# Shaping a minibinder against a bacterial nucleotidyl transferase domain protein

The target is a bacterial polymerase nucleotidyl transferase domain-containing protein, possibly just one domain of it: MYRHHQKAIEAIAGKLGAREEVVGVIIGGSIAHGYASETSDVDIMIVLSDEAYQQAIKTGDLGYFETESTPYEGGYVDGKCVSVDYIRKVAESGSEPAKFAFKDAFAAYSKVDGLEELIRAASSYPLDKKEENIQKFYAQFETWKWYYYEG

The starting design is an 83-residue minibinder: HFRGIVAMAYEMKFSFKDLLSQYAPEAVPELNRVGAELFGHIAEHGVDEIERDPELRKRFEELMDDLFDFIEERLNEMLAALQ

Predicted complex (target, then binder):
């Protein structure tokens, strides 16, 4: 992991961890998977309290984007909001791509016991359904297109 | 309704990133770039202002088209490779 990514992780974990509704910050993406380049973004999952997560669903405020914590050229933080219950459901019945998002992921911040164990439980296992998973995503994508362009 | 479209855009981008990370990780940097333009626009101006301002809304629609086009092109390539 490059030094500037480590600094960015510390900065974003500190910034978000100061918010009362944030119970964890999970690092994923190319940094977690071990193939980050010097210009790679910082991918995070913001773990909200259950109440805050339900409110975020209702208001549609599920994404996060900033550049303040990533002052290197091309850097940004790219994040999505989740909850502990969301991660538990991925572990129980998540799609293979959703489980892969947790492969080698780690908590940079946690107020809750067992978050690292839950990340491991949600992690990917062998990929033997590639065609099915691609076809399922395509069907969902067509629904999103209809909603946006026709709906 | 507009906030629902924004929520969908986040869900769509992150779900596709999960798919790409598993099956075509070399395409993730370009997805991140396309996403950064769209979500950076949203973060800079705010959802309410983009909905109200015709210029900001036009840019939002262009960036949404870019995201849909990118995803569709990659999905078609992945499906063709399964043949």
């Amino acid at each position: 992991m490059y030094r500037h990514h480590q600094k960015a992780i510390e900065a974003i974990a500190g910034k978000l961890g100061a918010r009362e509704e944030v119970v964890g910050v999970i690092i994923g993406g190319s940094i977690a998977h071990g193939y980050a380049s010097e210009t790679s973004d910082v991918d995070i999952m913001i773990v909200l309290s259950d109440e805050a997560y339900q409110q975020a669903i209702k208001t549609g405020d599920l994404g996060y984007f900033e550049t303040e914590s990533t002052p290197y050229e091309g850097g940004y933080v790219d994040g999505k909001c989740v909850s502990v219950d969301y991660i538990r459901k991925v572990a129980e019945s998540g799609s293979e791509p959703a489980k892969f998002a947790f492969k080698d992921a780690f908590a940079a911040y946690s107020k809750v016991d067992g978050l690292e164990e839950l990340i491991r439980a949600a992690s990917s296992y062998p990929l033997d359904k590639k065609e099915e998973n691609i076809q399922k995503f395509y069907a969902q994508f067509e629904t999103w297109k209809w909603y946006y362009y026709e709906g | 309704h507009f906030r629902g479209i924004v929520a969908m855009a986040y869900e769509m981008k992150f779900s596709f990133k999960d798919l790409l990370s598993q099956y075509a990780p070399e395409a993730v940097p370009e997805l991140n770039r396309v996403g950064a333009e769209l979500f950076g626009h949203i973060a800079e101006h705010g959802v309410d202002e983009i909905e109200r301002d015709p210029e900001l809304r036009k840019r939002f629609e262009e960036l949404m088209d870019d995201l849909f086009d990118f995803i569709e092109e990659r999905l078609n390539e992945m499906l063709a490779a399964l043949q």

The target site includes strands carrying D43, F65 and the D78–G79–K80 stretch, a helical patch at P97 and F100, and a helix rich in aromatic residues from F137 to Y149. The binder meets it with helices 1, 2 and 4.

Every structure and binding verdict here comes from computation, not experiment. Each round mutates the best binder so far, called the working design, and is compared with it.

## Helix 1 and the target's helices

Binder I5, in helix 1, rests against target Y148. If I5K were built, would it beat the starting design? Probably not; they are predicted to be even. Lysine keeps the contact and hydrogen-bonds to the Y148 backbone, so its long stem may stand in for isoleucine. I5 stays.

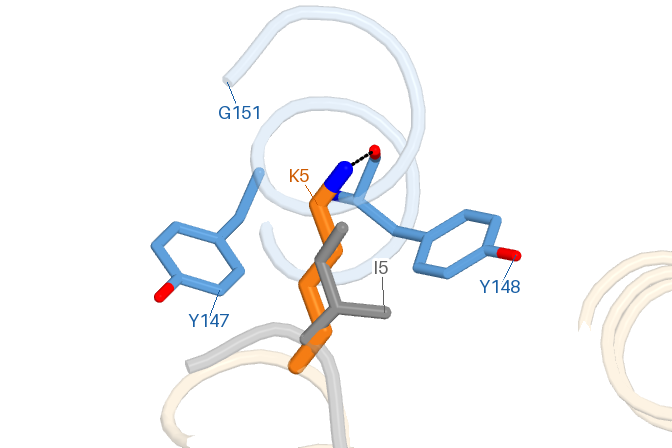
I5K beside target Y147 and Y148, with the old side chain gray, the new one orange and target residues blue. Dashes in these pictures mark polar contacts in a single prediction; the text follows the consensus of the predictions, so the two can differ.

Further along, binder M12 touches target F141 and W144. Does predicted binding rise after M12V? No, it stays flat, and M12 remains. Valine reaches both rings, suggesting that a smaller hydrophobic group is enough.

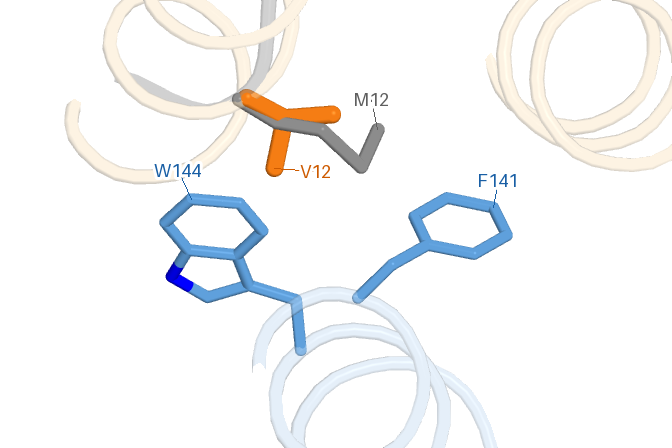
M12V with target F141 and W144.

Binder R3 forms a salt bridge with target D61, while binder F16 leans on target F137. How should R3N plus F16T rank? Level with the working design, by prediction, so neither is kept. N3 meets target T59 and T16 only grazes F137, hinting that neither original contact is essential.

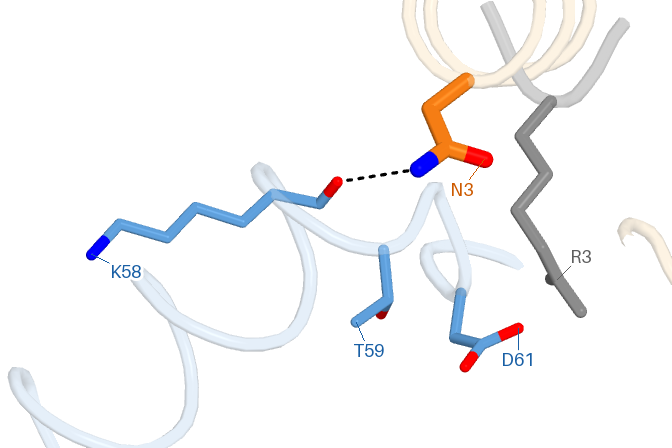
R3N near target K58, T59 and D61.

Binder Q22, late in helix 1, lies against target E96, P97 and F100. Is Q22N likely to hurt? No, the modelled interaction is about the same. The shorter amide retains only F100, so the other contacts may add little. Q22 stays.

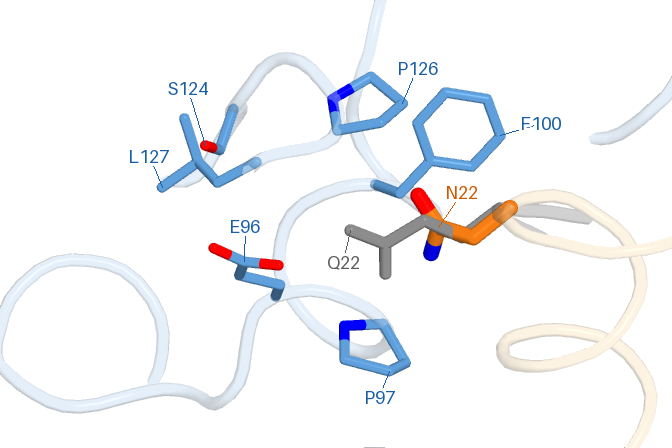
Q22N with target E96, P97 and F100.

## Helix 1 and the strands

Binder Y10 sits against target G63. Would Y10W count as affinity maturation? Yes, predicted affinity improves, and W10 joins the working design. Tryptophan spans target G63, Y64 and F65, and its broader ring plausibly covers more of the surface that glycine leaves open.

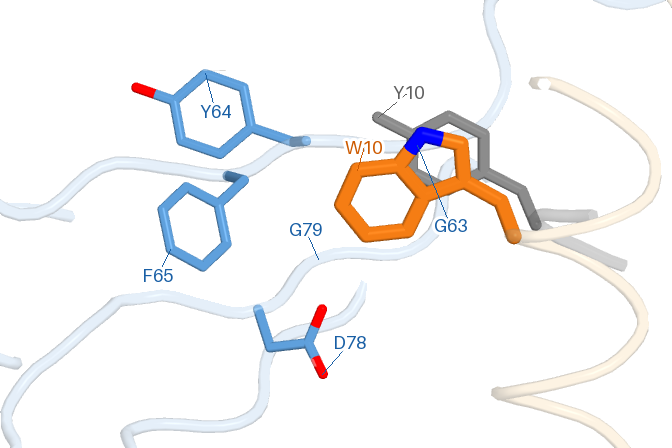
Y10W with target G63, Y64 and F65.

With binder W10 covering those three residues, could we order W10S without worry? No, predicted binding drops, so W10 stays. Serine hydrogen-bonds to target D78, which apparently cannot repay the loss of the ring's packing.

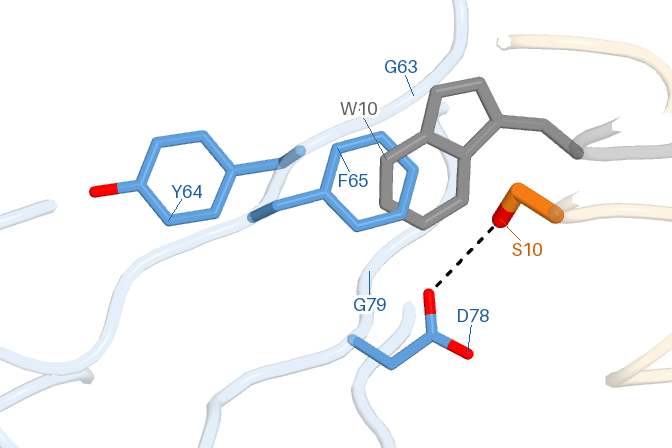
W10S with target G63, Y64, F65 and D78.

Binder F14 lies across target D78, G79 and K80. Would an F14S variant beat the working design? Probably not; it is predicted to fall short and is dropped. Serine scarcely reaches K80, likely leaving bare the strand surface that the flat ring covers.

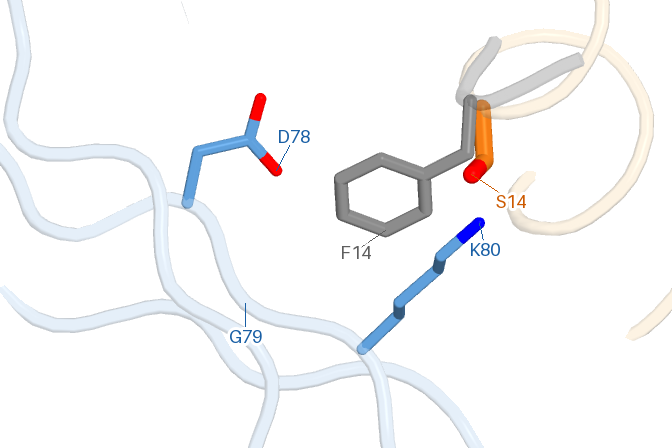
F14S against target D78, G79 and K80.

## The F100 patch and helix 2

In the working design, binder Q22 now touches target F100 and P126. Does computed binding rise with Q22R? No, it falls, and Q22 remains. Arginine keeps F100, hydrogen-bonds to target Y125 and forms a salt bridge with target D128. Those gains don't explain the decline, though binder F14 losing contact with target D78 might contribute.

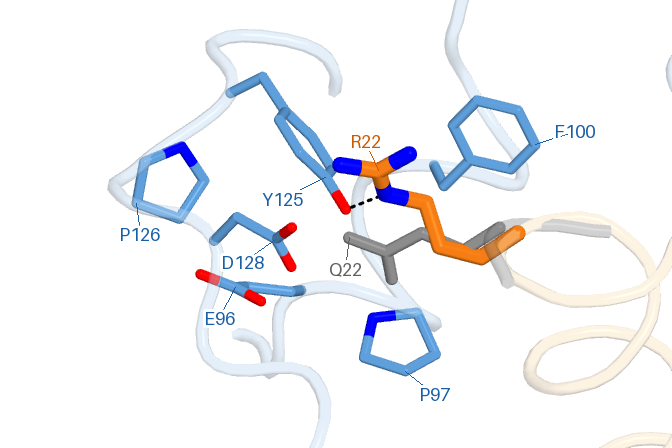
Q22R among target F100, Y125, P126 and D128.

Binder P25, in helix 2, contacts target Y35. Where should P25R rank? Above the working design in predicted binding, so R25 is carried forward. Arginine touches the same tyrosine, and the contacts offer no clear explanation. Replacing proline may ease a backbone constraint.

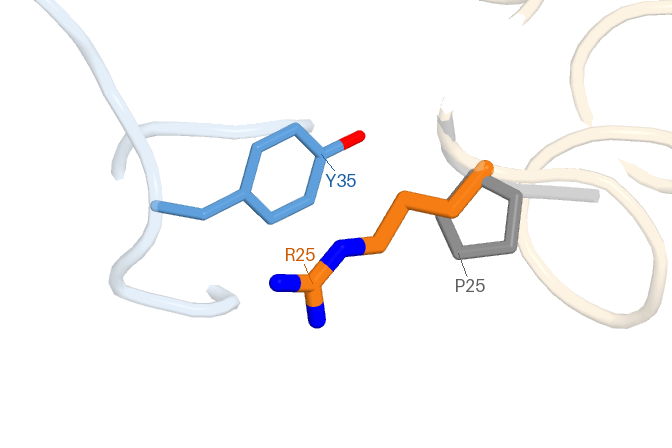
P25R beside target Y35.

Also in helix 2, N32 hydrogen-bonds to target D41 and the Y76 backbone, and binder F39 touches target F65. Is N32Y with F39R likely to hurt? Yes, predicted binding weakens, and both are discarded. Y32 lies against target F65, Y76 and D78, while R39 keeps F65 and pairs with D78. Losing N32's hydrogen bonds may be the cost, but neither mutation is tested alone.

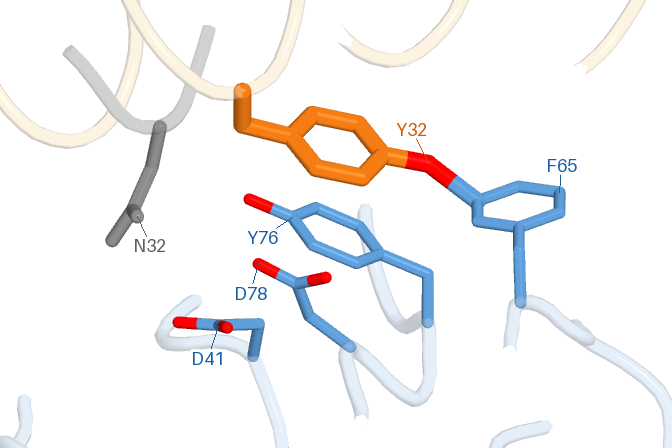
N32Y with target D41, F65, Y76 and D78.

## Around the target's aspartates

Binder K13 makes a salt bridge with target D78, and binder R25 rests on target Y35. Would K13Y plus R25P mature affinity? No, the pair erodes predicted affinity and is set aside. Y13 touches and hydrogen-bonds to D78 without a charge, while P25 only brushes Y35. Undoing the earlier gain at position 25 could account for the drop, leaving K13's share uncertain.

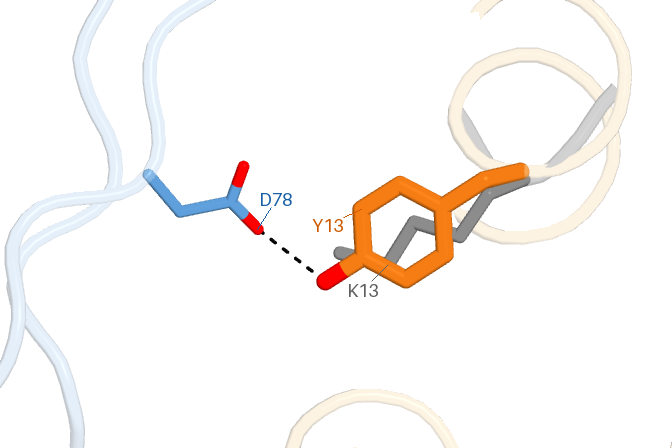
K13Y beside target D78.

Binder K17, in helix 1, forms salt bridges with target D41, D43 and D78. Is K17N safe to order? No, binding is expected to drop, so K17 stays. Asparagine finds no lasting contact, probably because it lacks both the reach and the positive charge that suit this acidic cluster.

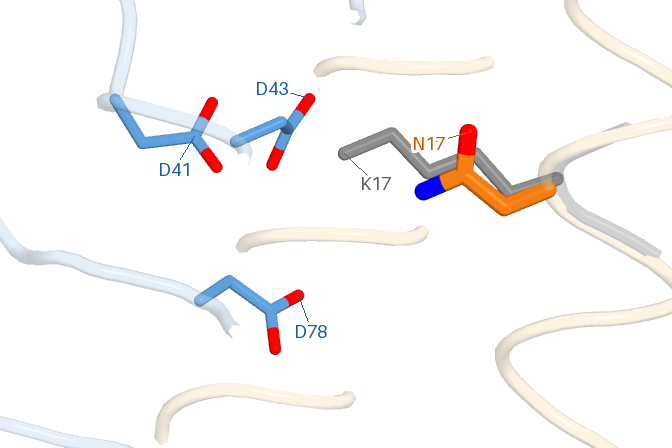
K17N with target D41, D43 and D78.

## Along the length of helix 1

Binder H1, in the loop before the helix, grazes target Y147. If built, would H1Y outperform the working design? Probably not; it falls short in the prediction and is dropped. Tyrosine makes no stable target contact, and so small a change in contacts does not explain the loss.

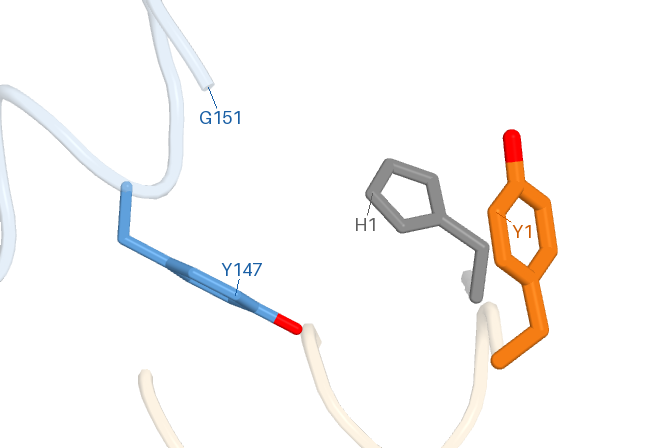
H1Y near target Y147 and G151.

Binder W10 now rests on target G63 alone, and binder Q22 on target E96 and F100. Does predicted binding rise after W10Y with Q22M? Yes, and both enter the working design. Y10 touches target L62 and G63, while M22 meets target P97 and F100, nonpolar rings that should suit methionine. Tyrosine's earlier loss to tryptophan makes M22 a tempting explanation, but no variant isolates it, so the gain belongs to the pair.

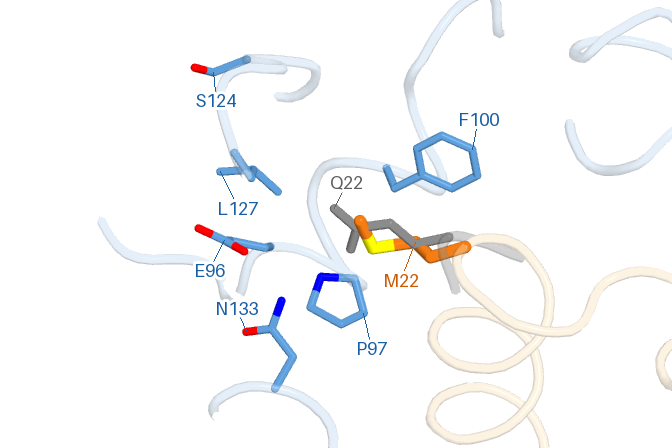
Q22M with target E96, P97 and F100.

Binder E11 lies against target W144. How should E11D rank? Level with the working design in computed binding, so E11 remains. The shorter aspartate hardly reaches the ring, suggesting that this contact contributes little.

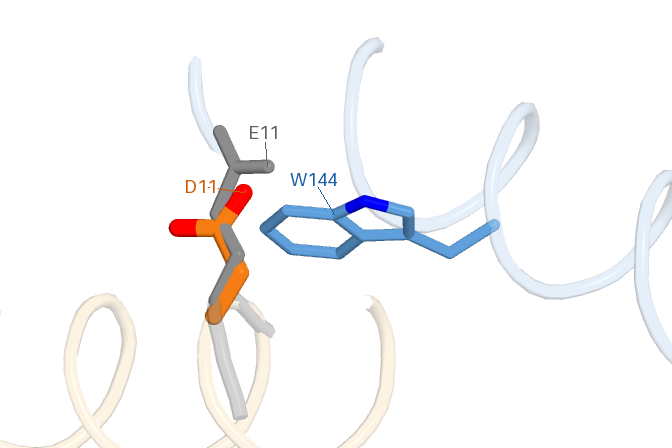
E11D beside target W144.

Binder F14 still covers target D78, G79 and K80. Is F14A likely to harm the interaction? Yes, predicted binding is far worse, and F14 stays. Alanine manages only a glancing contact with K80. Since small polar and small nonpolar replacements both lose, the missing ring is the likely cause.

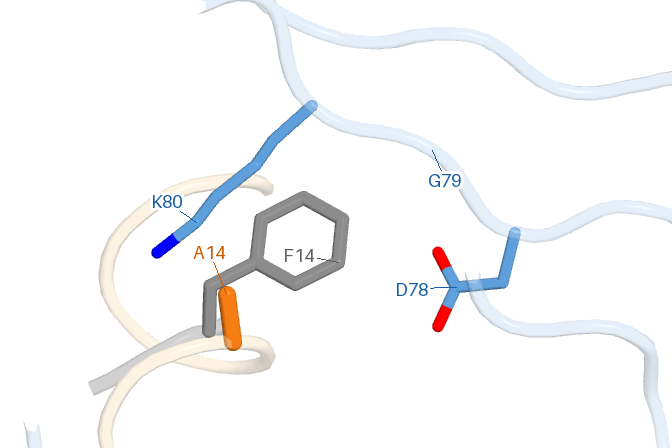
F14A against target D78, G79 and K80.

Binder L19 nestles against target N133, I134 and F137. Would L19I be an affinity-maturing mutation? No, predicted affinity stays flat, and L19 is retained. Isoleucine trades I134 for target P97, so the spot seems to accept either hydrophobic shape.

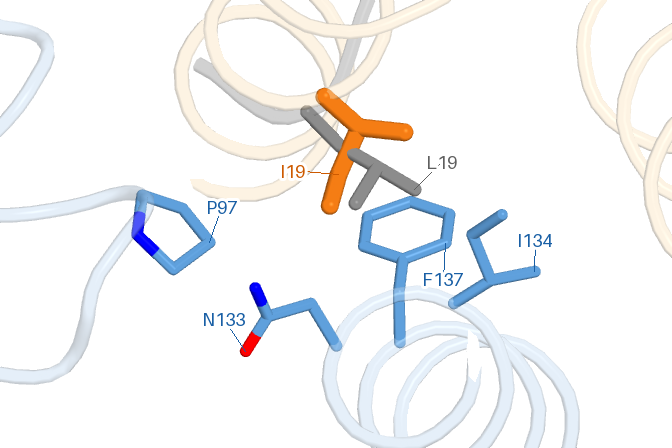
L19I among target P97, N133, I134 and F137.

Binder V6 lightly brushes G60 in a target loop. Can we order V6H without fear of losing binding? No, the prediction is far worse, and V6 stays. The variant cannot be placed reliably on the target, so its contacts are unknown. One possibility is that the larger histidine crowds the loop.

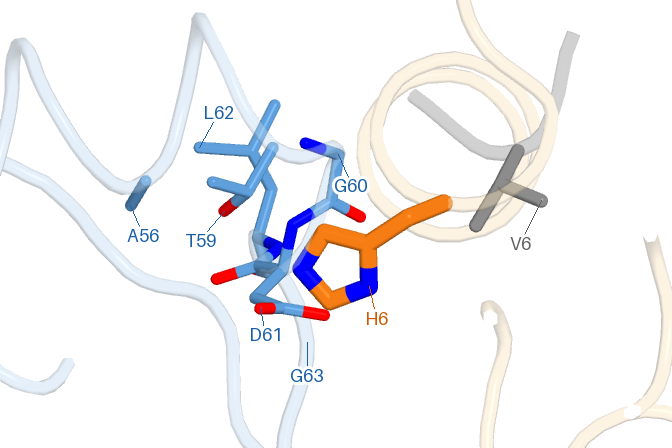
V6H laid onto the earlier design's pose, near target T59, G60 and D61.

Binder D18 touches target P97, while binder Y23 lies along target K130, N133 and I134, hydrogen-bonding to N133. Would D18L with Y23E beat the working design? Probably not; it is predicted to fall far short, and neither is kept. L18 reaches target P97 and A101, but E23 retains only K130. The cost may come from losing tyrosine's packing and hydrogen bond, from removing D18's charge, or from both.

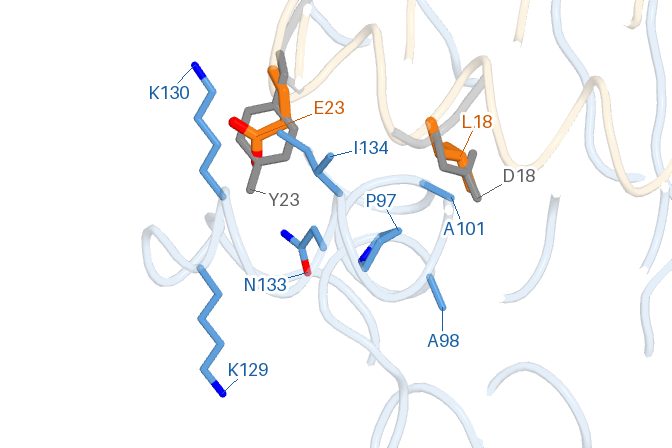
D18L and Y23E with target P97, A101, K130, N133 and I134.

## The whole interface

The best design overall is: HFRGIVAMAYEMKFSFKDLLSMYAREAVPELNRVGAELFGHIAEHGVDEIERDPELRKRFEELMDDLFDFIEERLNEMLAALQ

It differs from the start by Q22M and P25R, with position 10 back at tyrosine. Its predicted binding is far better than the starting design's, and its interface is modelled with confidence.

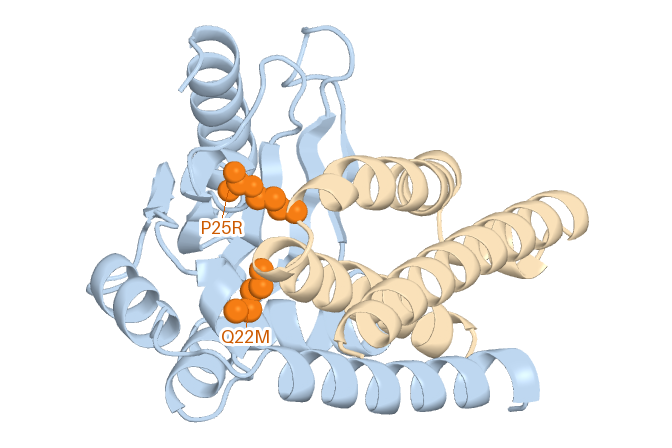
The final complex, with the target pale blue, the binder pale orange and the side chains that differ from the start as orange spheres.

The predictions favor aromatic rings over the target's strand glycines: phenylalanine at binder position 14, and tyrosine or tryptophan at 10. They also favor a long, positive side chain at 17 for the target's aspartates, and arginine over proline at 25. Methionine at 22, facing target P97 and F100, is favored in combination with Y10.

Along the target's aromatic helix, binder positions 5, 11, 12 and 19 tolerate the substitutions tried without gaining from them. Helix 4 adds hydrophobic contacts there through binder F68, I71 and L75, though no round tests them.

The predictions argue against small residues at binder positions 10 and 14, asparagine at 17, histidine at 6, arginine at 22 and tyrosine at 1. They also lean toward keeping binder K13, D18, Y23, N32 and F39, although that evidence comes only from paired mutations.